Editing a minibinder against a YfiR family protein

The target is a YfiR family protein from a Calditrichota bacterium.

Target sequence: MKFKNMLVTMTMLSLILSLNSPIFAQTKEAPAPIAAALLVKVIGFEKNISAGDITIYVLGSSDVAKELKKVIGQANIKAVESGNSLPSSKPTILFIADEGKLNEAVKYTQDNKILSVTNIPELVEKGATLGFGIGSDNKPKILLNINSSAKEGLDWNPAIMKVAQVIK

Starting minibinder sequence: NKRKELIDEARRDLYQLRQEVKGNPEAREYLFFIPESWFEELEEGEDEDEEIFVILIDFLRFFILFLRARIEEEQQ

Folding the sequences together gives this model.
């Protein structure tokens, strides 16, 4: 009796958590050093951007910009700038670190064929293309929104599917 | 074989990193981002396409060495 009641209770609690806890609510923001490291390696999977010089604009985080500046010279990254509003000149990559600016940022990246990146995993579901997070197992997670990717005009090496979780 | 050698090299890099951070709890937090399951996945993927394996092992080794450099900078 008590074992069966405990099983039913755990099953109902698990169901409630599934309805109220989308998978991305369990994936935490990636710390800036981790996001920088992941970006350097993931850039190489996108065929157009990785073939040329890369400029990165960071929207809303001085910590992310600081870490990305340390990797200038890797993966063809030539410059990193940051600010609290959209850049006046087009970057190759827009790093979105401000949730409140997501909609204007993704419209900008889609209109201008710019790769959108974030270390806030929830934003990938909401239209950013590439995201970095930390799963409940402390494993770094790479998220790819294939619809947003198409709207940004990106062309990925299929091997990205081995390292990224795909979002529709 | 070559795959095992590459995996063993990555494990040695991680082992060295673990020794370097033993007295530093903040630095040890970065080690949680390199779980043992990554090595197990590479070992279990023995039949994976050689190109994909090289990409995955290169990703893992870069990540370990990047974190090592970051930790060394913070300890100065």
């Amino acid at each position: 009796m008590k074992f069966k009641n405990m099983l039913v209770t755990m099953t109902m609690l698990s169901l409630i958590l599934s309805l109220n806890s989308p998978i991305f609510a369990q994936t935490k923001e990636a710390p800036a050093p981790i996001a920088a490291a992941l970006l350097v390696k993931v850039i190489g999977f996108e065929k157009n951007i990785s073939a040329g010089d890369i400029t990165i604009y960071v929207l809303g985080s001085s910590d992310v910009a600081k870490e990305l500046k340390k990797v200038i010279g890797q993966a063809n990254i030539k410059a990193v700038e940051s600010g609290n509003s959209l850049p006046s000149s087009k970057p190759t990559i827009l790093f979105i670190a401000d949730e409140g600016k997501l909609n204007e940022a993704v419209k900008y990246t889609q209109d201008n064929k710019i790769l959108s990146v974030t270390n806030i995993p929830e934003l990938v579901e909401k239209g950013a293309t590439l995201g970095f997070g930390i799963g409940s197992d402390n494993k770094p997670k790479i998220l790819l929104n294939i619809n947003s990717s198409a709207k940004e005009g990106l062309d990925w090496n299929p091997a990205i599917m081995k390292v990224a979780q795909v979002i529709k | 074989n070559k795959r095992k050698e590459l995996i063993d090299e990555a494990r040695r890099d991680l082992y060295q990193l673990r020794q370097e951070v033993k007295g530093n709890p903040e630095a040890r937090e970065y080690l949680f981002f390199i779980p043992e399951s990554w090595f197990e996945e590479l070992e279990e993927g023995e039949d994976e396409d050689e190109e994909i394996f090289v990409i995955l092992i290169d990703f893992l080794r870069f990540f370990i060495l990047f974190l090592r450099a970051r930790i060394e900078e913070e300890q100065q």

All structures and outcomes here come from computer prediction, not from laboratory measurement.

What does F33L do in the binder's second helix? The starting design is the first baseline, and it cannot be placed reliably on the target, so Phe33 has no known partners.

Result: Predicted affinity decreases. The leucine mutant has no dependable placement either, leaving no contacts to explain the drop.

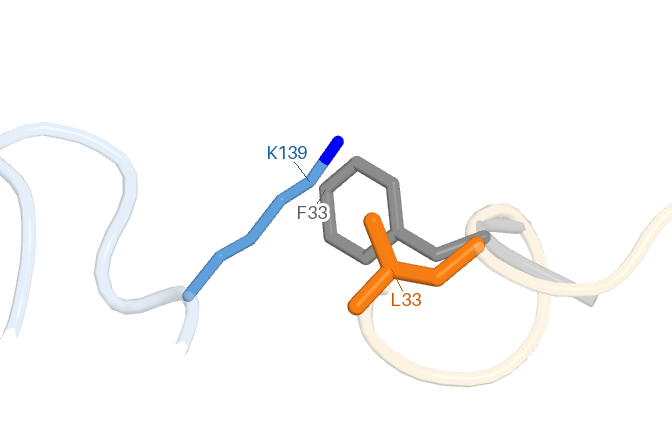
F33L near target Lys139, with the old side chain in gray, the new one in orange and target residues in blue. Throughout, dashed lines are the polar contacts of just the one model drawn; the description keeps to bonds found in a majority of the models.

How does F62I fare in the fourth helix? It swaps the ring of Phe62, whose contacts are also undefined, for a smaller, branched side chain.

Result: The predicted effect is negative. The binding position stays uncertain, and Phe62 is retained.

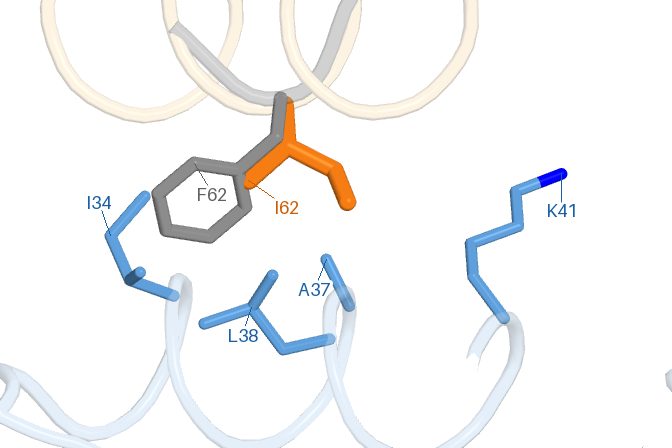
F62I with target Ile34, Ala37, Leu38 and Lys41.

What about F59Y, a turn earlier in that helix? It adds a hydroxyl to Phe59, which has no assignable partners in the baseline.

Result: Predicted affinity is lower. Without a trustworthy complex, the cause is unclear.

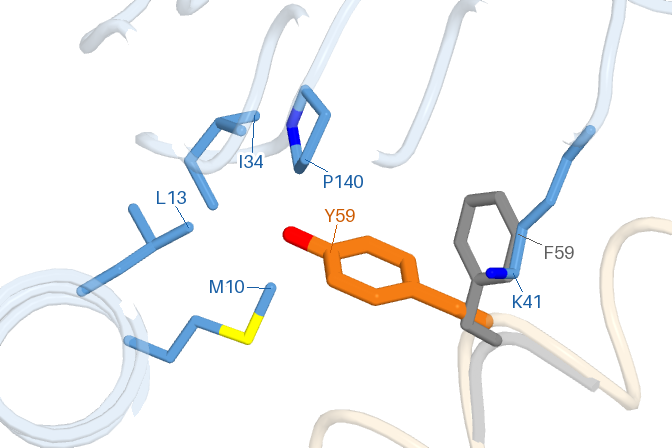
F59Y with target residues including Ile34, Lys41 and Pro140.

What happens with E51L, near the start of the fourth helix? A hydrophobic side chain replaces acidic Glu51, whose contacts are likewise unknown.

Result: The modelled interaction gets weaker. The binder still finds no clear position, and the starting design remains the baseline.

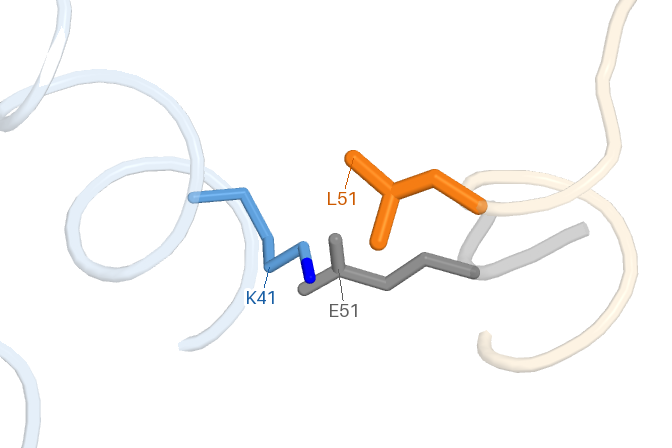
E51L with target Lys41.

How does W38Y play out in the third helix? Trp38, also without defined partners, gives way to a smaller aromatic side chain with a hydroxyl.

Result: Predicted affinity increases, and W38Y enters the baseline. The binder now has a credible position, with Tyr38 lying against target Lys139 and Pro140. A single ring may fit the proline and the lysine's hydrocarbon stem better than bulky tryptophan does.

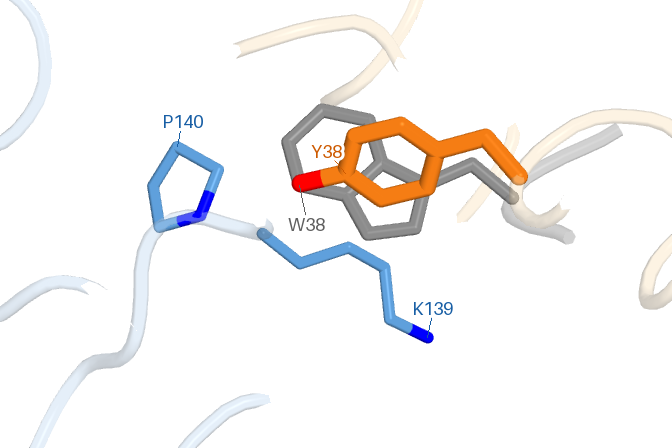
W38Y with target Lys139 and Pro140.

What does P35E do in the loop between the second and third helices? In the baseline, Pro35 rests against target Lys139.

Result: The predicted effect is strongly negative, and the binder loses its defined position. Glutamate might look like a natural partner for lysine, but proline probably matters for holding the loop in shape as well as for its own packing. Pro35 stays.

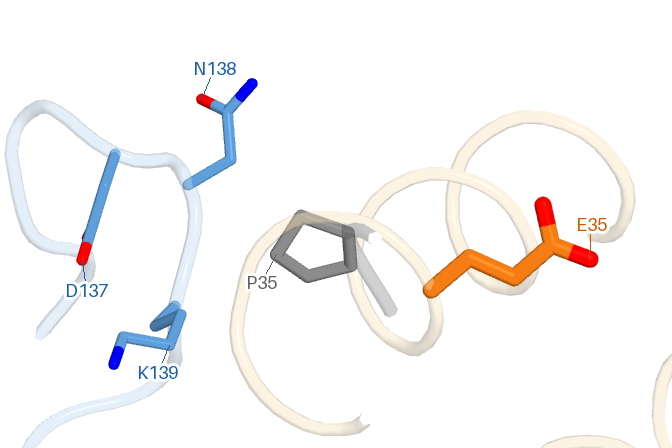
P35E with target Asp137, Asn138 and Lys139.

What follows from F66V in the fourth helix? The Phe66 ring contacts target Ala37 and Val71.

Result: Predicted affinity decreases, and the mutant cannot be placed with confidence. Valine is hydrophobic too, but is probably too short to cover these small nonpolar residues.

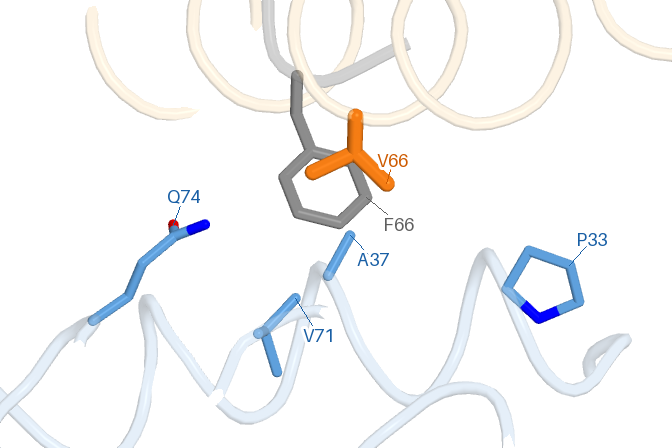
F66V with target Pro33, Ala37, Val71 and Gln74.

How does the third helix respond to E41I? Binder Glu41 forms a salt bridge with target Lys139.

Result: The modelled interaction gets weaker, and the arrangement of the complex becomes uncertain. Isoleucine cannot pair with a positive charge, which suggests that the bridge helps locate the binder.

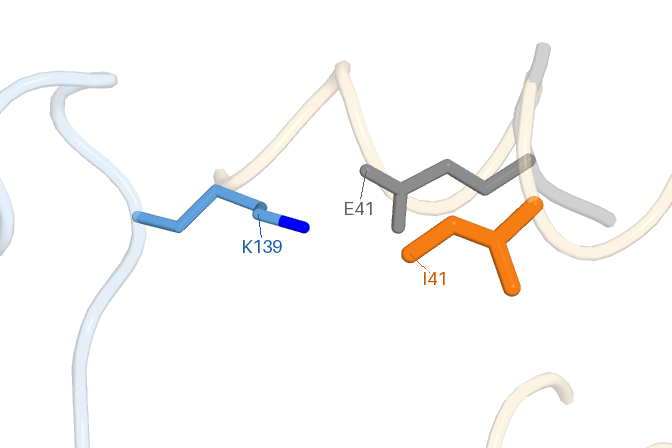
E41I with target Lys139.

What does F62L change? In the current baseline, Phe62 sits against Ala37, Val40 and Lys41 on a target helix.

Result: Predicted affinity is much lower, with no reliable binding position left. A broad, flat ring seems to cover this surface in a way that leucine cannot. Isoleucine also fared poorly here, though on the starting design.

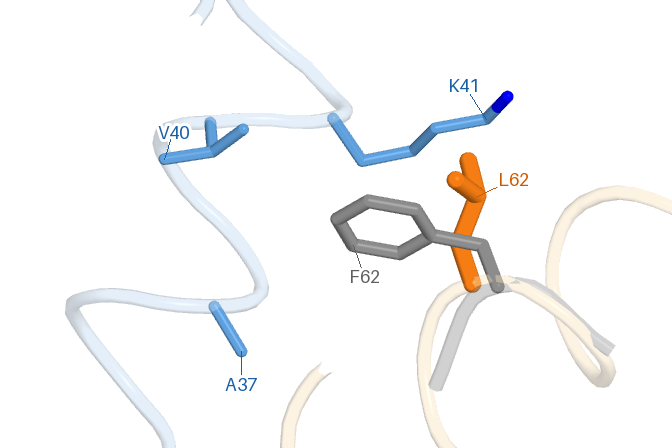
F62L with target Ala37, Val40 and Lys41.

What about F66L? Phe66 touches target Ala37 and Val71, and leucine is one carbon larger than the valine tried earlier.

Result: Predicted affinity decreases sharply, and the placement again becomes unreliable. Extra length does not rescue an aliphatic side chain, so the ring's shape may matter along with its reach. The baseline still carries only W38Y.

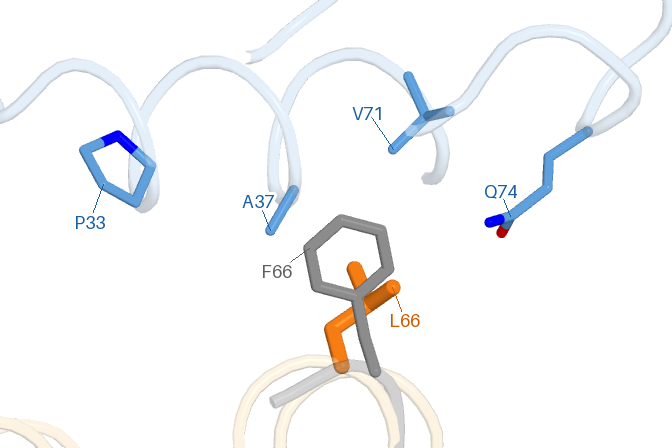
F66L with target Pro33, Ala37, Val71 and Gln74.

What does F33Y bring to the second helix? Phe33 lies against target Ile34 and Ile134, and the edit adds a hydroxyl to its ring.

Result: The predicted effect is positive, and F33Y is carried forward. Tyr33 keeps both isoleucine contacts and also reaches target Pro31. Extending the ring probably covers more of this patch, which fits the earlier setback when leucine replaced it.

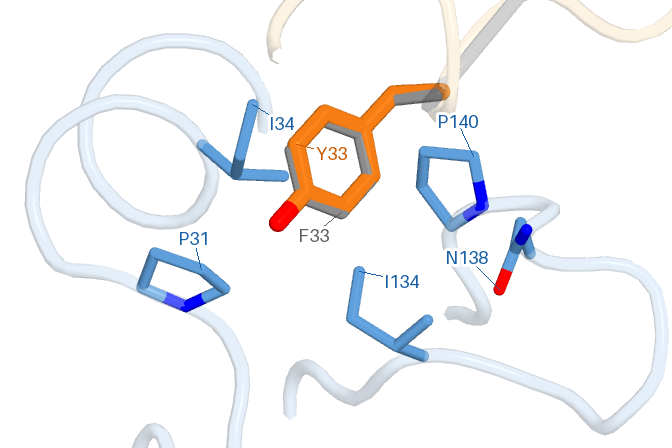
F33Y with target Pro31, Ile34, Ile134, Asn138 and Pro140.

How does F63L fare in the middle of the fourth helix? Phe63 contacts target Ile34, Ala37 and Pro140.

Result: Predicted affinity is higher, making this mutant the baseline. Leu63 only grazes those residues, but contacts appear elsewhere. Binder Asp49 forms a salt bridge with target Lys162, binder Ile55 meets target Val163, and binder Phe62 reaches target Gln74. Less bulk at this position may let the rest of the helix settle more closely.

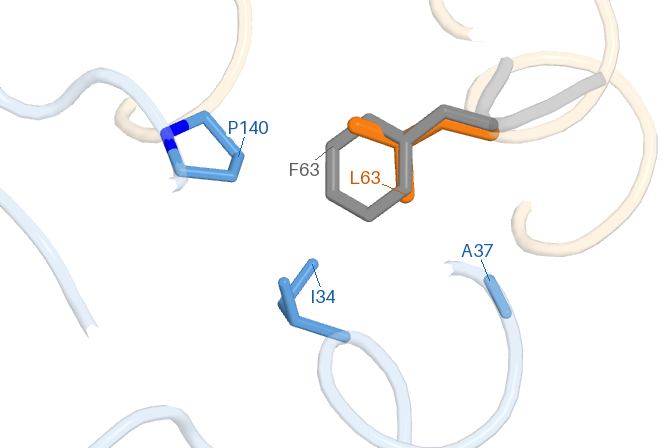
F63L with target Ile34, Ala37 and Pro140.

What is the effect of F59I? Phe59 extends from the fourth helix to target Lys41, Val42, Phe45 and Ile142.

Result: Predicted affinity is essentially unchanged, and the baseline keeps Phe59. Ile59 holds on to target Lys41 alone, while binder Leu63 gains firmer contact with target Ile34. That gain may offset some lost packing, though the contacts do not fully explain the tolerance.

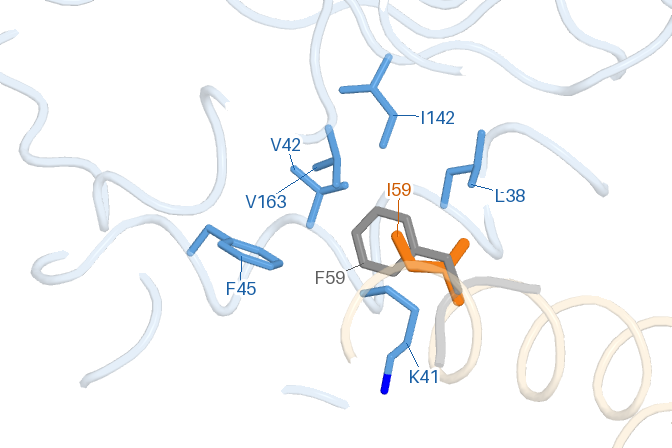
F59I with target residues including Lys41, Val42, Phe45 and Ile142.

What happens with E41L? Binder Glu41 is still paired with target Lys139 in a salt bridge.

Result: The modelled interaction gets much weaker, and the binder no longer has a clear seat on the target. Both isoleucine and leucine have now done poorly here, pointing to the missing negative charge as the likely shared cause. Glu41 stays.

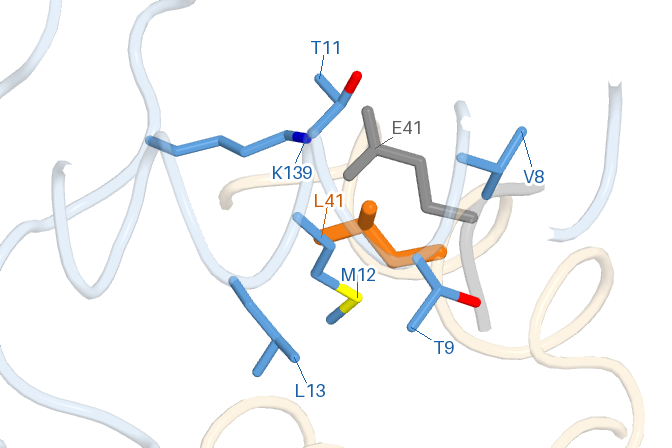
E41L with target residues including Met12, Leu13 and Lys139.

What does I52K do near the start of the fourth helix? Ile52 leans on target Lys162, and the edit puts another lysine beside it.

Result: Predicted affinity increases greatly, and I52K joins the baseline. Lys52 still touches target Lys162. Farther away, binder Tyr30 gains contact with target Pro31 and Pro33, and binder Tyr33 with target Asn138. The local contact does not explain the gain, since like charges should repel. Possibly the nearby binder residues Asp49 and Glu51 balance the charge while the whole binder shifts into a better fit.

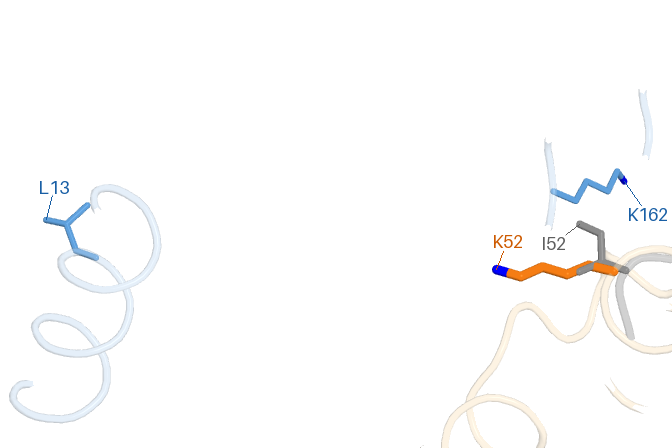
I52K with target Leu13 and Lys162.

How does F66L behave on this newer baseline? Phe66 now covers target Pro33, Ala37 and Val71.

Result: The predicted effect is negative, so Phe66 is kept. This time the complex stays defined, with Leu66 touching target Ala37 and Val71 but missing Pro33. Binder Phe59, Leu67 and Arg70 also lose their packing against target Val42, Ile34 and Pro33, respectively. The ring appears to support the fit of its neighbours along the helix.

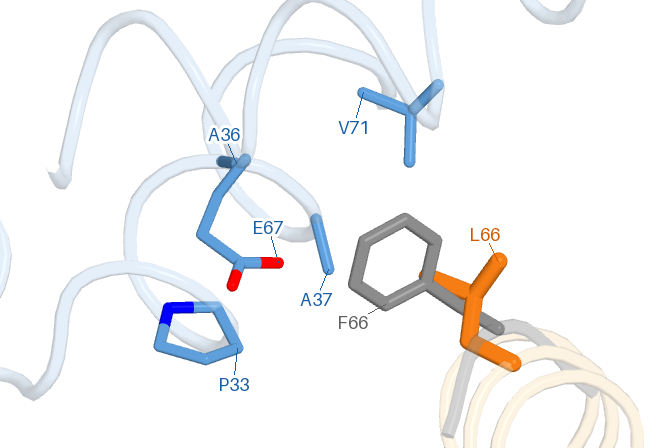
F66L with target Pro33, Ala36, Ala37, Glu67 and Val71.

What about L65K, next door in the fourth helix? Leu65 makes no consistent contact with the target.

Result: The predicted effect is neutral, and the edit is not adopted. Lys65 finds no lasting partner either, probably because this position faces away from the interface. A distant salt bridge between binder Glu51 and target Lys162 disappears without evident cost.

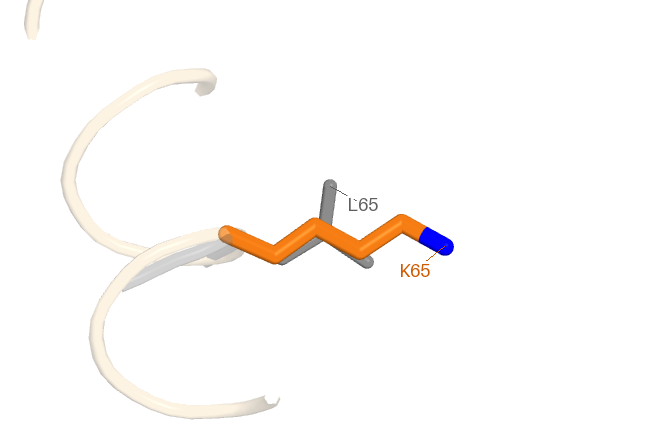
L65K, with no target residue near enough to draw.

The best design overall combines W38Y, F33Y, F63L and I52K. Its predicted affinity is far higher than that of the starting design, and its interface is modelled with confidence.

Final sequence: NKRKELIDEARRDLYQLRQEVKGNPEAREYLFYIPESYFEELEEGEDEDEEKFVILIDFLRFLILFLRARIEEEQQ

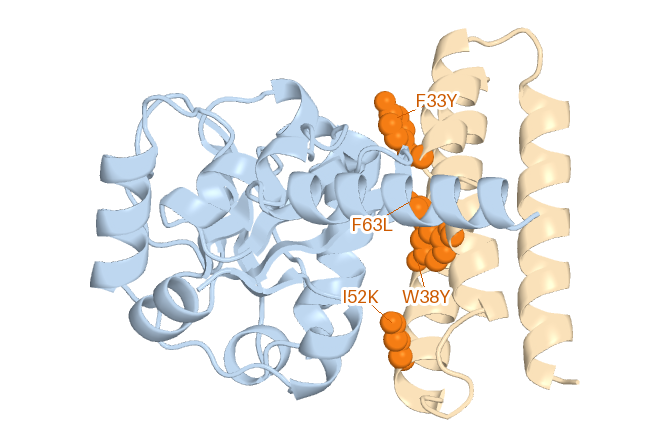
The final complex, with the target in pale blue, the binder in pale orange and the side chains that differ from the start as orange spheres.

The predictions favor a binder that lays a hydrophobic helix face across the target's helices. Binder Phe62 covers target Ala37, Val40, Lys41 and Gln74, while binder Phe66 covers target Pro33, Ala37 and Val71, and both positions prefer the ring to the aliphatic replacements tried. Binder Ile55, Leu56 and Phe59 extend this face toward target Phe45 and Val163, with position 59 also tolerating isoleucine. More bulk is not always favored, since position 63 does better with leucine than with phenylalanine.

Beside that helix, the predictions favor tyrosine at binder position 33, against target Pro31, Ile34, Ile134 and Asn138. Target Lys139 is best served by packing from binder Pro35 and Tyr38 together with the negative charge of Glu41. Lysine is preferred to isoleucine at binder position 52, for uncertain reasons. Further modelled salt bridges join binder Asp49 and Glu51 to target Lys162, binder Asp58 to target Lys41, and binder Arg70 to target Glu67, though no edit tests them directly in the defined complex. The changes to avoid, by these predictions, are trading the rings at binder positions 62 and 66 for smaller aliphatic side chains, making Glu41 hydrophobic, and replacing the loop's Pro35 with glutamate.